Target, a thioredoxin family protein from an unclassified Haloplanus: MTDTRTTDAPTPVRLDTAAALDRFVAAHDRALVEFYTAGCSACGAMEPVLGLVTEETGVPVAFVNPRGDPALIEDYDITRVPTLVVFEDGTPTDRLDDGFVGADRVVELLGYTDLL

Starting design, a 74-residue minibinder: QELVIEEIIQRFELFMYRAWYRFERFLESKGLPITPETREEFINGMYYYIRENYRSERIRRRLIRLVEEFMAEQ

In silico complex, binder last:
Amino acid sequence: MTDTRTTDAPTPVRLDTAAALDRFVAAHDRALVEFYTAGCSACGAMEPVLGLVTEETGVPVAFVNPRGDPALIEDYDITRVPTLVVFEDGTPTDRLDDGFVGADRVVELLGYTDLL
Amino acid sequence: QELVIEEIIQRFELFMYRAWYRFERFLESKGLPITPETREEFINGMYYYIRENYRSERIRRRLIRLVEEFMAEQ
């Protein structure tokens, strides 16, 4: 199994456990996580948006379906999808859960207001 | 209409995932194992919740399928 940590690319990843999420957010100074469920149309529409965001900002992106590890629902109080959470140094700092948002709104959430 | 149904299903899915997590934690706190009987108790609780909170038979059938699919993985 290859060690992908030494070749960290901005390509978004899919994570399916709390342990994997913990490792992901601990490995990066800042990370953006989208919680989703299968069949969520707005979640699907968010994926190319977040691909653009990671290209533009270098912030790593992960997609998490909490179905396989429901502790994630409790731990992050996930009541809607898509839910976007910003992590800084492994700690959640900001959140959006009001449905689909465009790239400019996500970039603003990450604190890059000069990328208008 | 389709977006409204999608949102109902998504919110129920998240509710169900959390309910199962809390049920497992409750059993653990009482020193009780997960057994076919305790799994059936959870499933029947979800069926009761669906009947009491949703009037559309189409929505009920979809949510019942979600419970069954989810529990097959647990």

The site combined nonpolar target residues (Pro66, Pro70, Ile73, Ile78, Val81) with basic Arg67 and Arg80, acidic Glu74 and Asp77, and the segment around Cys40 and Ser41. The binder met it mainly through helix 1, with helix 3 reaching target Arg67. All structures and binding effects described here were computed, not measured. Each mutant was made from, and compared with, the best design so far, called the baseline.

## E13F+Y17Q+R18M+R22H

In binder helix 1, Glu13 grazed target Thr37 and Ala38, Tyr17 lay against Pro66, Arg67, Pro70 and Ile73, Arg18 paired with Glu74 and Asp77, and Arg22 with Glu74. In this mutant, predicted target binding diminished. No reliable pose emerged. Lost salt bridges and packing may both have contributed, but the mutations could not be separated.

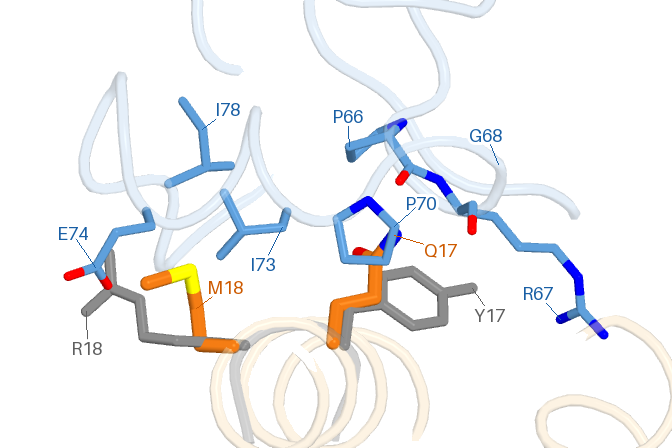
R18M and Y17Q overlaid on the baseline pose, with old side chains gray, new ones orange and target residues, including Arg67, Ile73 and Glu74, blue. Each close-up shows one of several predicted models, with close polar atoms joined by dashes; the discussion ignores those that don't recur across predictions.

## L14T

Binder Leu14, in helix 1, rested on the target loop from Ile78 to Val81. For this binder, L14T was predicted to hinder binding. The complex could not be modelled with confidence. Threonine's hydroxyl probably suited this largely nonpolar patch poorly.

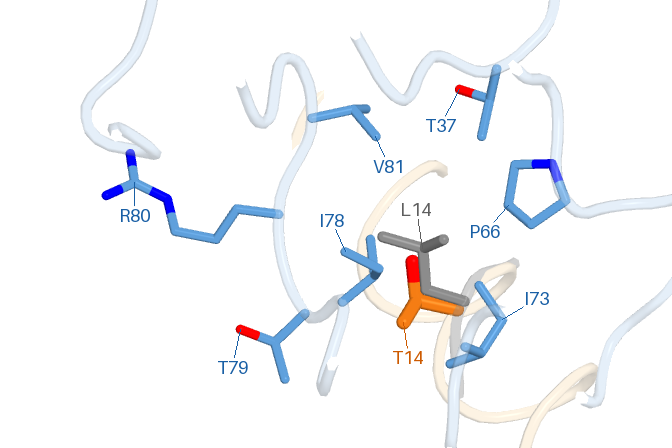
L14T overlaid on the baseline pose, beside target Ile73 and Ile78 to Val81.

## Y17F

Besides its ring packing, binder Tyr17 formed a hydrogen bond with target Arg67. Carrying Y17F, the binder formed a predicted interaction that roughly matched that of the baseline, which was retained. Phenylalanine kept the packing without the hydrogen bond, while binder Glu13 gained a salt bridge to target Arg67 and binder Arg18 bonded to the target Ile78 backbone. The hydroxyl appeared dispensable.

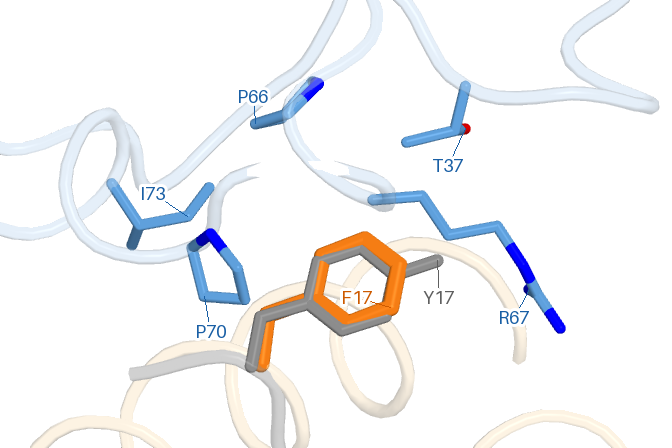
Y17F with target Pro66, Arg67, Pro70 and Ile73.

## Y21I

Binder Tyr21, further along helix 1, covered target Pro70, Ala71 and Glu74. The computed binding call for Y21I was essentially no change, and tyrosine stayed. Isoleucine still reached Pro70 and Ala71, which may have sufficed. Binder Tyr17 lost its hydrogen bond, and binder Arg18 switched backbone partners from target Ile73 to Ile78.

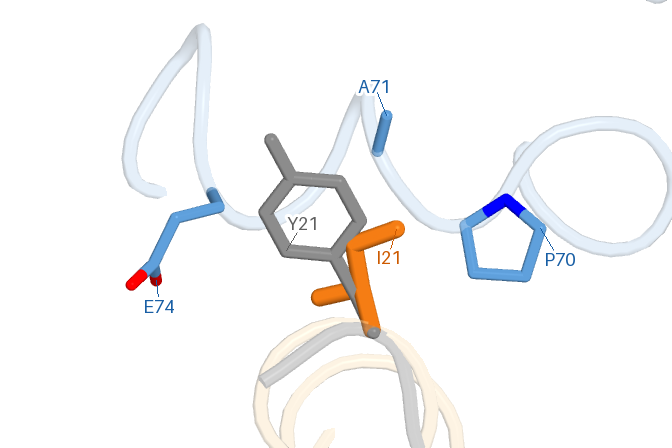
Y21I with target Pro70, Ala71 and Glu74.

## Y21A

The same binder ring over target Pro70, Ala71 and Glu74 was cut back to a methyl group. Y21A rendered the binder neither more nor less potent in the prediction, and was not kept. Alanine touched only target Pro70, and some polar contacts lapsed, including the salt bridge from binder Glu7 to target Arg80. Binder Trp20 now met Pro70, perhaps compensating.

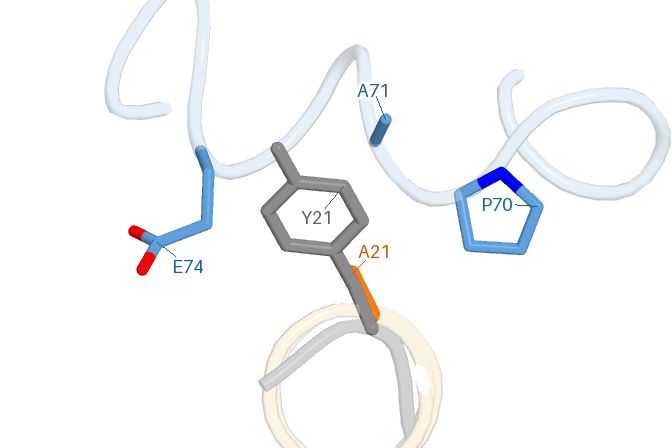
Y21A with target Pro70, Ala71 and Glu74.

## E7R+R22A

Binder Glu7 and Arg22, toward opposite ends of helix 1, formed salt bridges with target Arg80 and Glu74, respectively. Put simply, E7R+R22A made the modelled binder stick less tightly. Its placement was uncertain. Both charge pairs were removed, and the new arginine may have repelled Arg80, although neither mutation was tested alone.

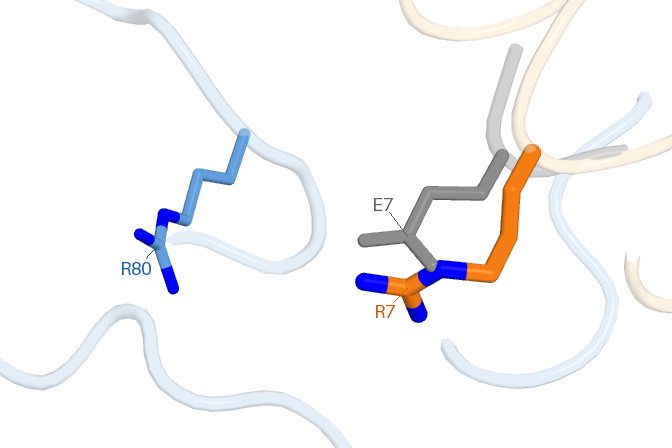
E7R with target Arg80.

## Y21R

Arginine replaced binder Tyr21 at its contact with target Pro70, Ala71 and Glu74. Predicted target binding diminished, and no dependable pose was obtained. Since isoleucine and alanine were tolerated, ring loss was an unlikely cause. A long, charged side chain may have fitted poorly over Pro70 and Ala71, despite the nearby Glu74.

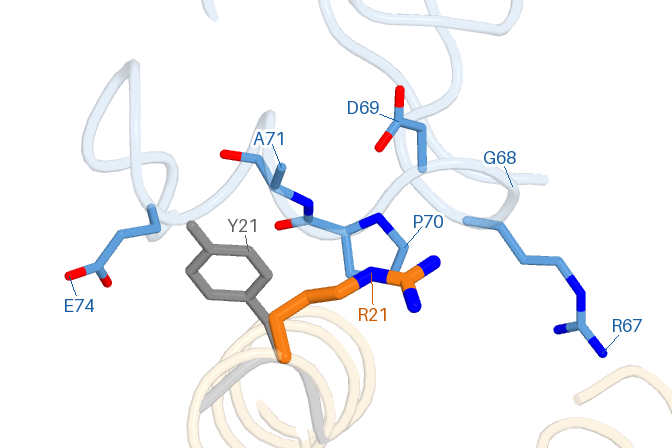
Y21R overlaid on the baseline pose, near target Pro70, Ala71 and Glu74.

## E6L+Y17F+R22N+E73P

Binder Glu6 and Tyr17 hydrogen-bonded to target Ser41 and Arg67, while binder Arg22 and Glu73 paired with target Glu74 and Arg67, respectively. For this binder, the combination was predicted to hinder binding. The new contacts were unresolved. Y17F alone had been neutral, so the other lost polar contacts, or a proline disturbing helix 3, were likelier causes.

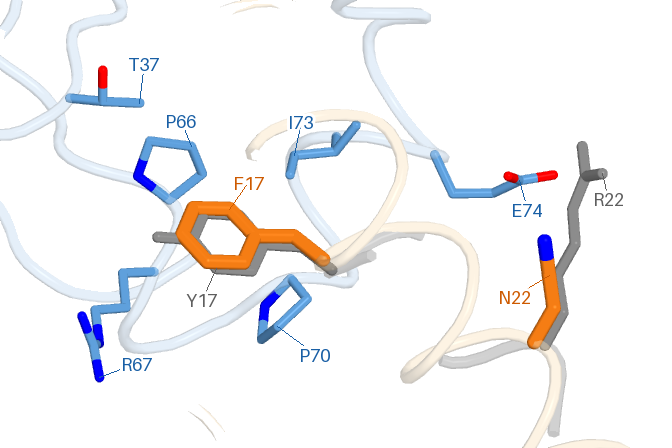
Y17F and R22N with target Arg67, Pro70, Ile73 and Glu74.

## F70Y

Binder Phe70, in helix 3, only brushed target Arg67 and Pro70. Carrying F70Y, the binder formed a stronger predicted interaction and became the baseline. Tyrosine settled against Arg67, suggesting that a ring with a polar tip better suited this charged side chain.

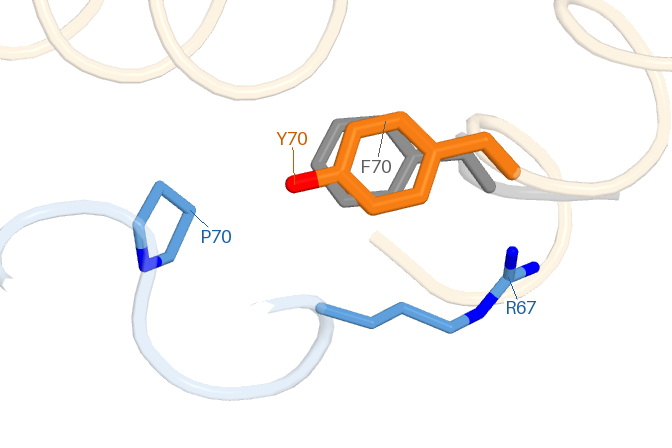
F70Y with target Arg67 and Pro70.

## L14V

In the new baseline, binder Leu14 contacted target Ile73 as well as Ile78 to Val81. The computed binding call for L14V was no appreciable change, so leucine stayed. Valine held Ile73, Ile78 and Thr79, and binder Arg11 came against target Arg80. Because valine resembles threonine in shape, polarity seemed the likelier problem with L14T, although the baselines differed.

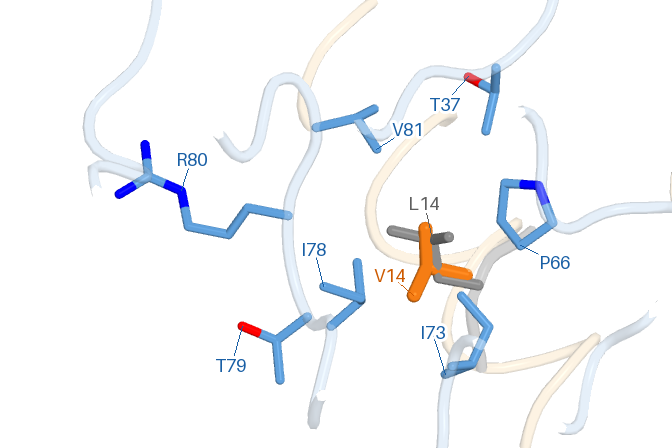
L14V with target Ile73 and Ile78 to Val81.

## E73H

Binder Glu73, near the end of helix 3, formed a salt bridge with target Arg67. E73H left the binder's predicted potency about the same and was not adopted. Histidine made only marginal contact, but binder Glu69 took over the pairing with Arg67, plausibly offsetting the loss.

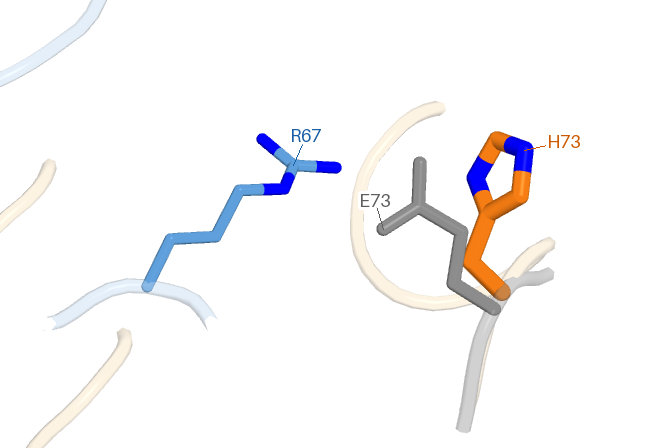
E73H with target Arg67.

## Y17D+R18V

Binder Tyr17 contacted target Arg67, Pro70 and Ile73, and binder Arg18 engaged Ile73, Glu74 and Asp77. Put simply, Y17D+R18V was expected to make the binder stick less tightly. No trustworthy pose resulted. Aspartate probably matched the nonpolar surface poorly, and valine could not supply arginine's salt bridges, but their separate effects were unknown.

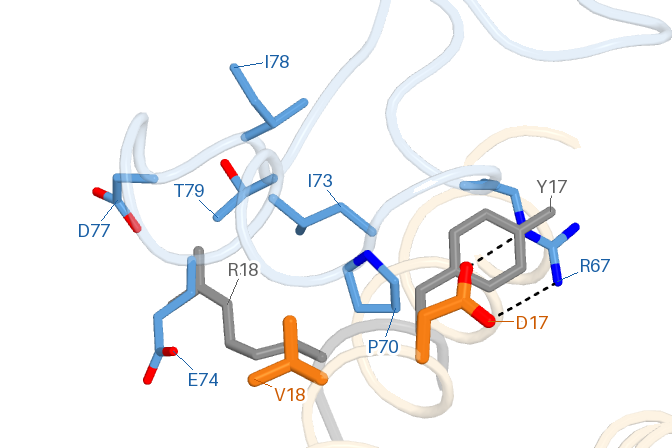
Y17D and R18V with target Arg67, Ile73, Glu74 and Asp77.

## Q10N+R62K

Binder Gln10, in helix 1, lay against target Cys40 and Val81, whereas binder Arg62, in helix 3, had no persistent target contact. In this mutant, predicted binding was enhanced, and both mutations were carried forward. The shorter Asn10 kept the same partners. Binder Glu13 paired with target Arg67 and binder Arg11 met Arg80, while binder Leu14 and Tyr17 lost contact with Ile73 and Pro70, respectively. A small shift of helix 1 may have helped, but neither mutation could be credited alone.

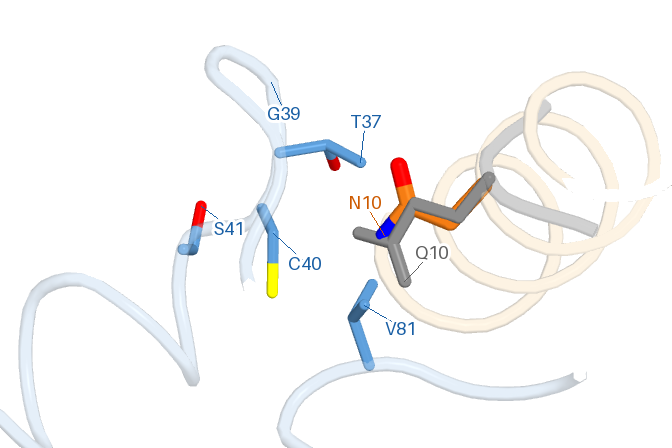
Q10N with target Cys40, Ser41 and Val81.

## E7W+R18W

Binder Glu7 paired with target Arg80, and binder Arg18 with target Glu74 and Asp77. Carrying E7W+R18W, the binder formed a predicted interaction far weaker than that of the baseline. It could not be placed reliably. The bulky, neutral rings removed charge pairing and may also have crowded the interface.

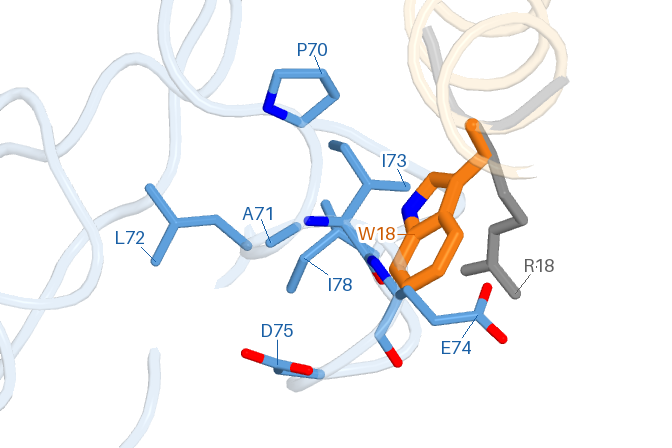
R18W overlaid on the baseline pose, near target Ile73, Glu74 and Ile78.

## L14F+R22S

Binder Leu14 sat on target Ile78 to Val81, and binder Arg22 paired with target Glu74. The computed binding call for L14F+R22S was a large loss. The bound geometry was uncertain. Phenylalanine may have been too large for the space by the loop, although the lost salt bridge could also have contributed.

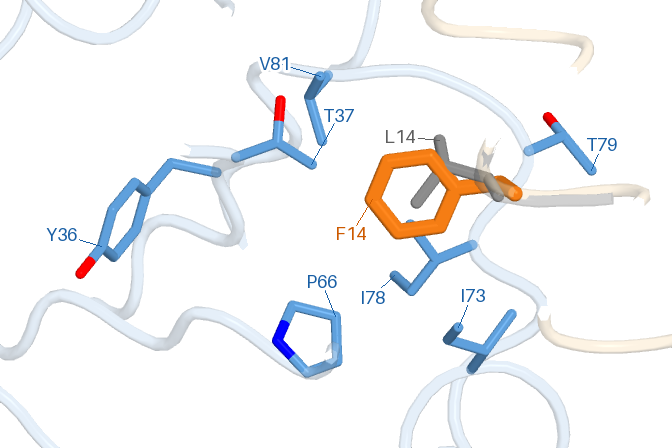
L14F with target Pro66, Ile73, Ile78 and Val81.

## Y17L

Binder Tyr17 now leaned on target Arg67 and Ile73, hydrogen-bonding to the former. Y17L rendered the binder more potent in the prediction and entered the baseline. Leucine contacted Arg67, Pro70 and Ile73, and binder Leu14 regained target Ile73. With phenylalanine neutral earlier, a compact aliphatic fit seemed to matter more here than a ring or hydrogen bond.

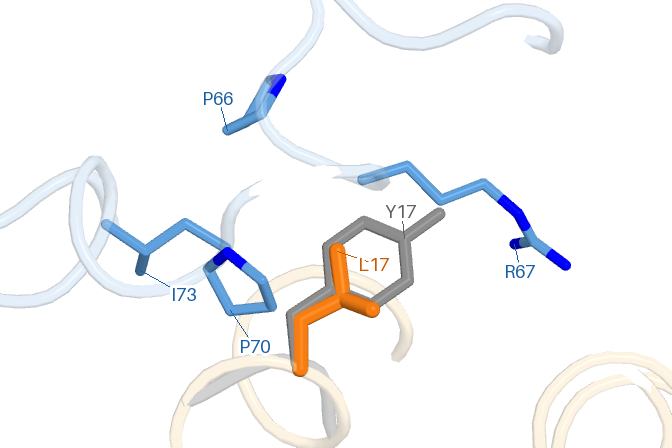
Y17L with target Pro66, Arg67, Pro70 and Ile73.

## E6L

Binder Glu6, early in helix 1, touched target Cys40 and hydrogen-bonded to the backbone and side chain of Ser41. For this binder, E6L was predicted to hinder binding. Leucine merely skimmed Ser41, and its inability to accept those hydrogen bonds probably explained the decline.

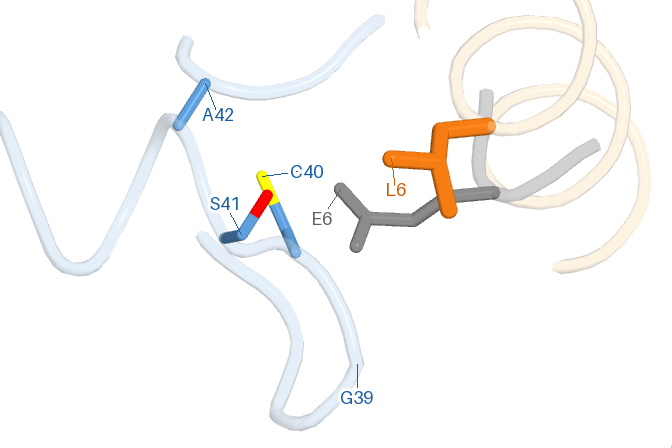
E6L with target Gly39 to Ala42.

## L14V+T35N+Y48R+L63A

Binder Leu14 contacted target Ile73 and Ile78 to Val81. Binder Thr35 (loop), Tyr48 (helix 2) and Leu63 (helix 3) made no lasting target contact. Put simply, the combination made the modelled binder stick more tightly, and it became the baseline. Val14 retained Ile73, Ile78 and Thr79, while the other new residues stayed off the interface. Binder Arg18 moved its backbone hydrogen bond from target Ile73 to Ile78, and binder Glu6 and Leu17 lost packing with Cys40 and Pro70, respectively. These contacts did not explain the gain, and L14V alone had been neutral on an earlier baseline.

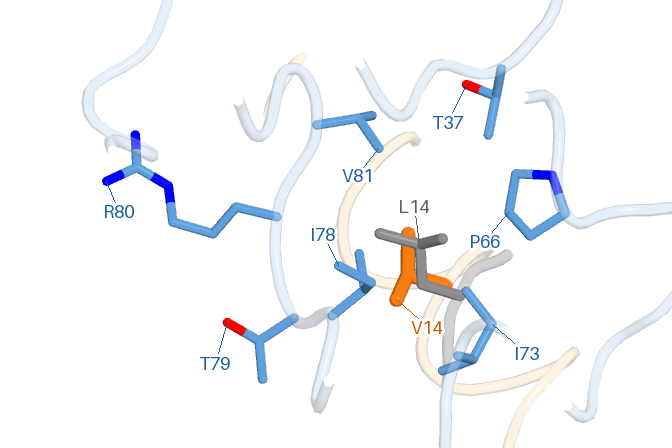
L14V with target Ile73, Ile78, Thr79 and Val81.

## Final design and target preferences

The best design carried Q10N+L14V+Y17L+T35N+Y48R+R62K+L63A+F70Y. It was predicted to bind far better than the starting design, with a confidently modelled interface.

Final sequence: QELVIEEIINRFEVFMLRAWYRFERFLESKGLPINPETREEFINGMYRYIRENYRSERIRRKAIRLVEEYMAEQ

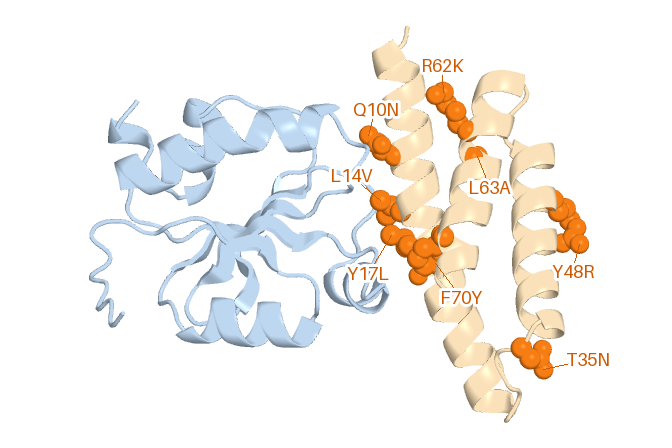
The final complex, with the target pale blue, the binder pale orange and side chains that differ from the start as orange spheres.

The predictions favored compact aliphatic side chains at the centre of binder helix 1: valine or leucine at position 14, against target Ile73, Ile78 and Thr79, and leucine at 17, against target Pro66, Arg67 and Ile73. Binder position 10 placed an amide against target Cys40 and Val81, and position 21 accepted tyrosine, isoleucine or alanine over target Pro70.

Around this centre, they favored complementary polar groups, with binder Glu6 bonding to target Ser41 and binder Tyr70 resting on target Arg67. That arginine also paired with binder Glu13 and the replaceable Glu73. Binder Glu7 paired with target Arg80, Arg18 with Glu74 and Asp77, and Arg22 with Glu74. Every mutant altering Glu7, Arg18 or Arg22 fared worse, although none isolated their effects.

The predictions disfavored threonine at binder position 14, arginine at 21 and leucine at 6. On the less direct evidence of combined mutations, they also argued against bulky aromatics at 7, 14 and 18, and polar or acidic replacements at 17.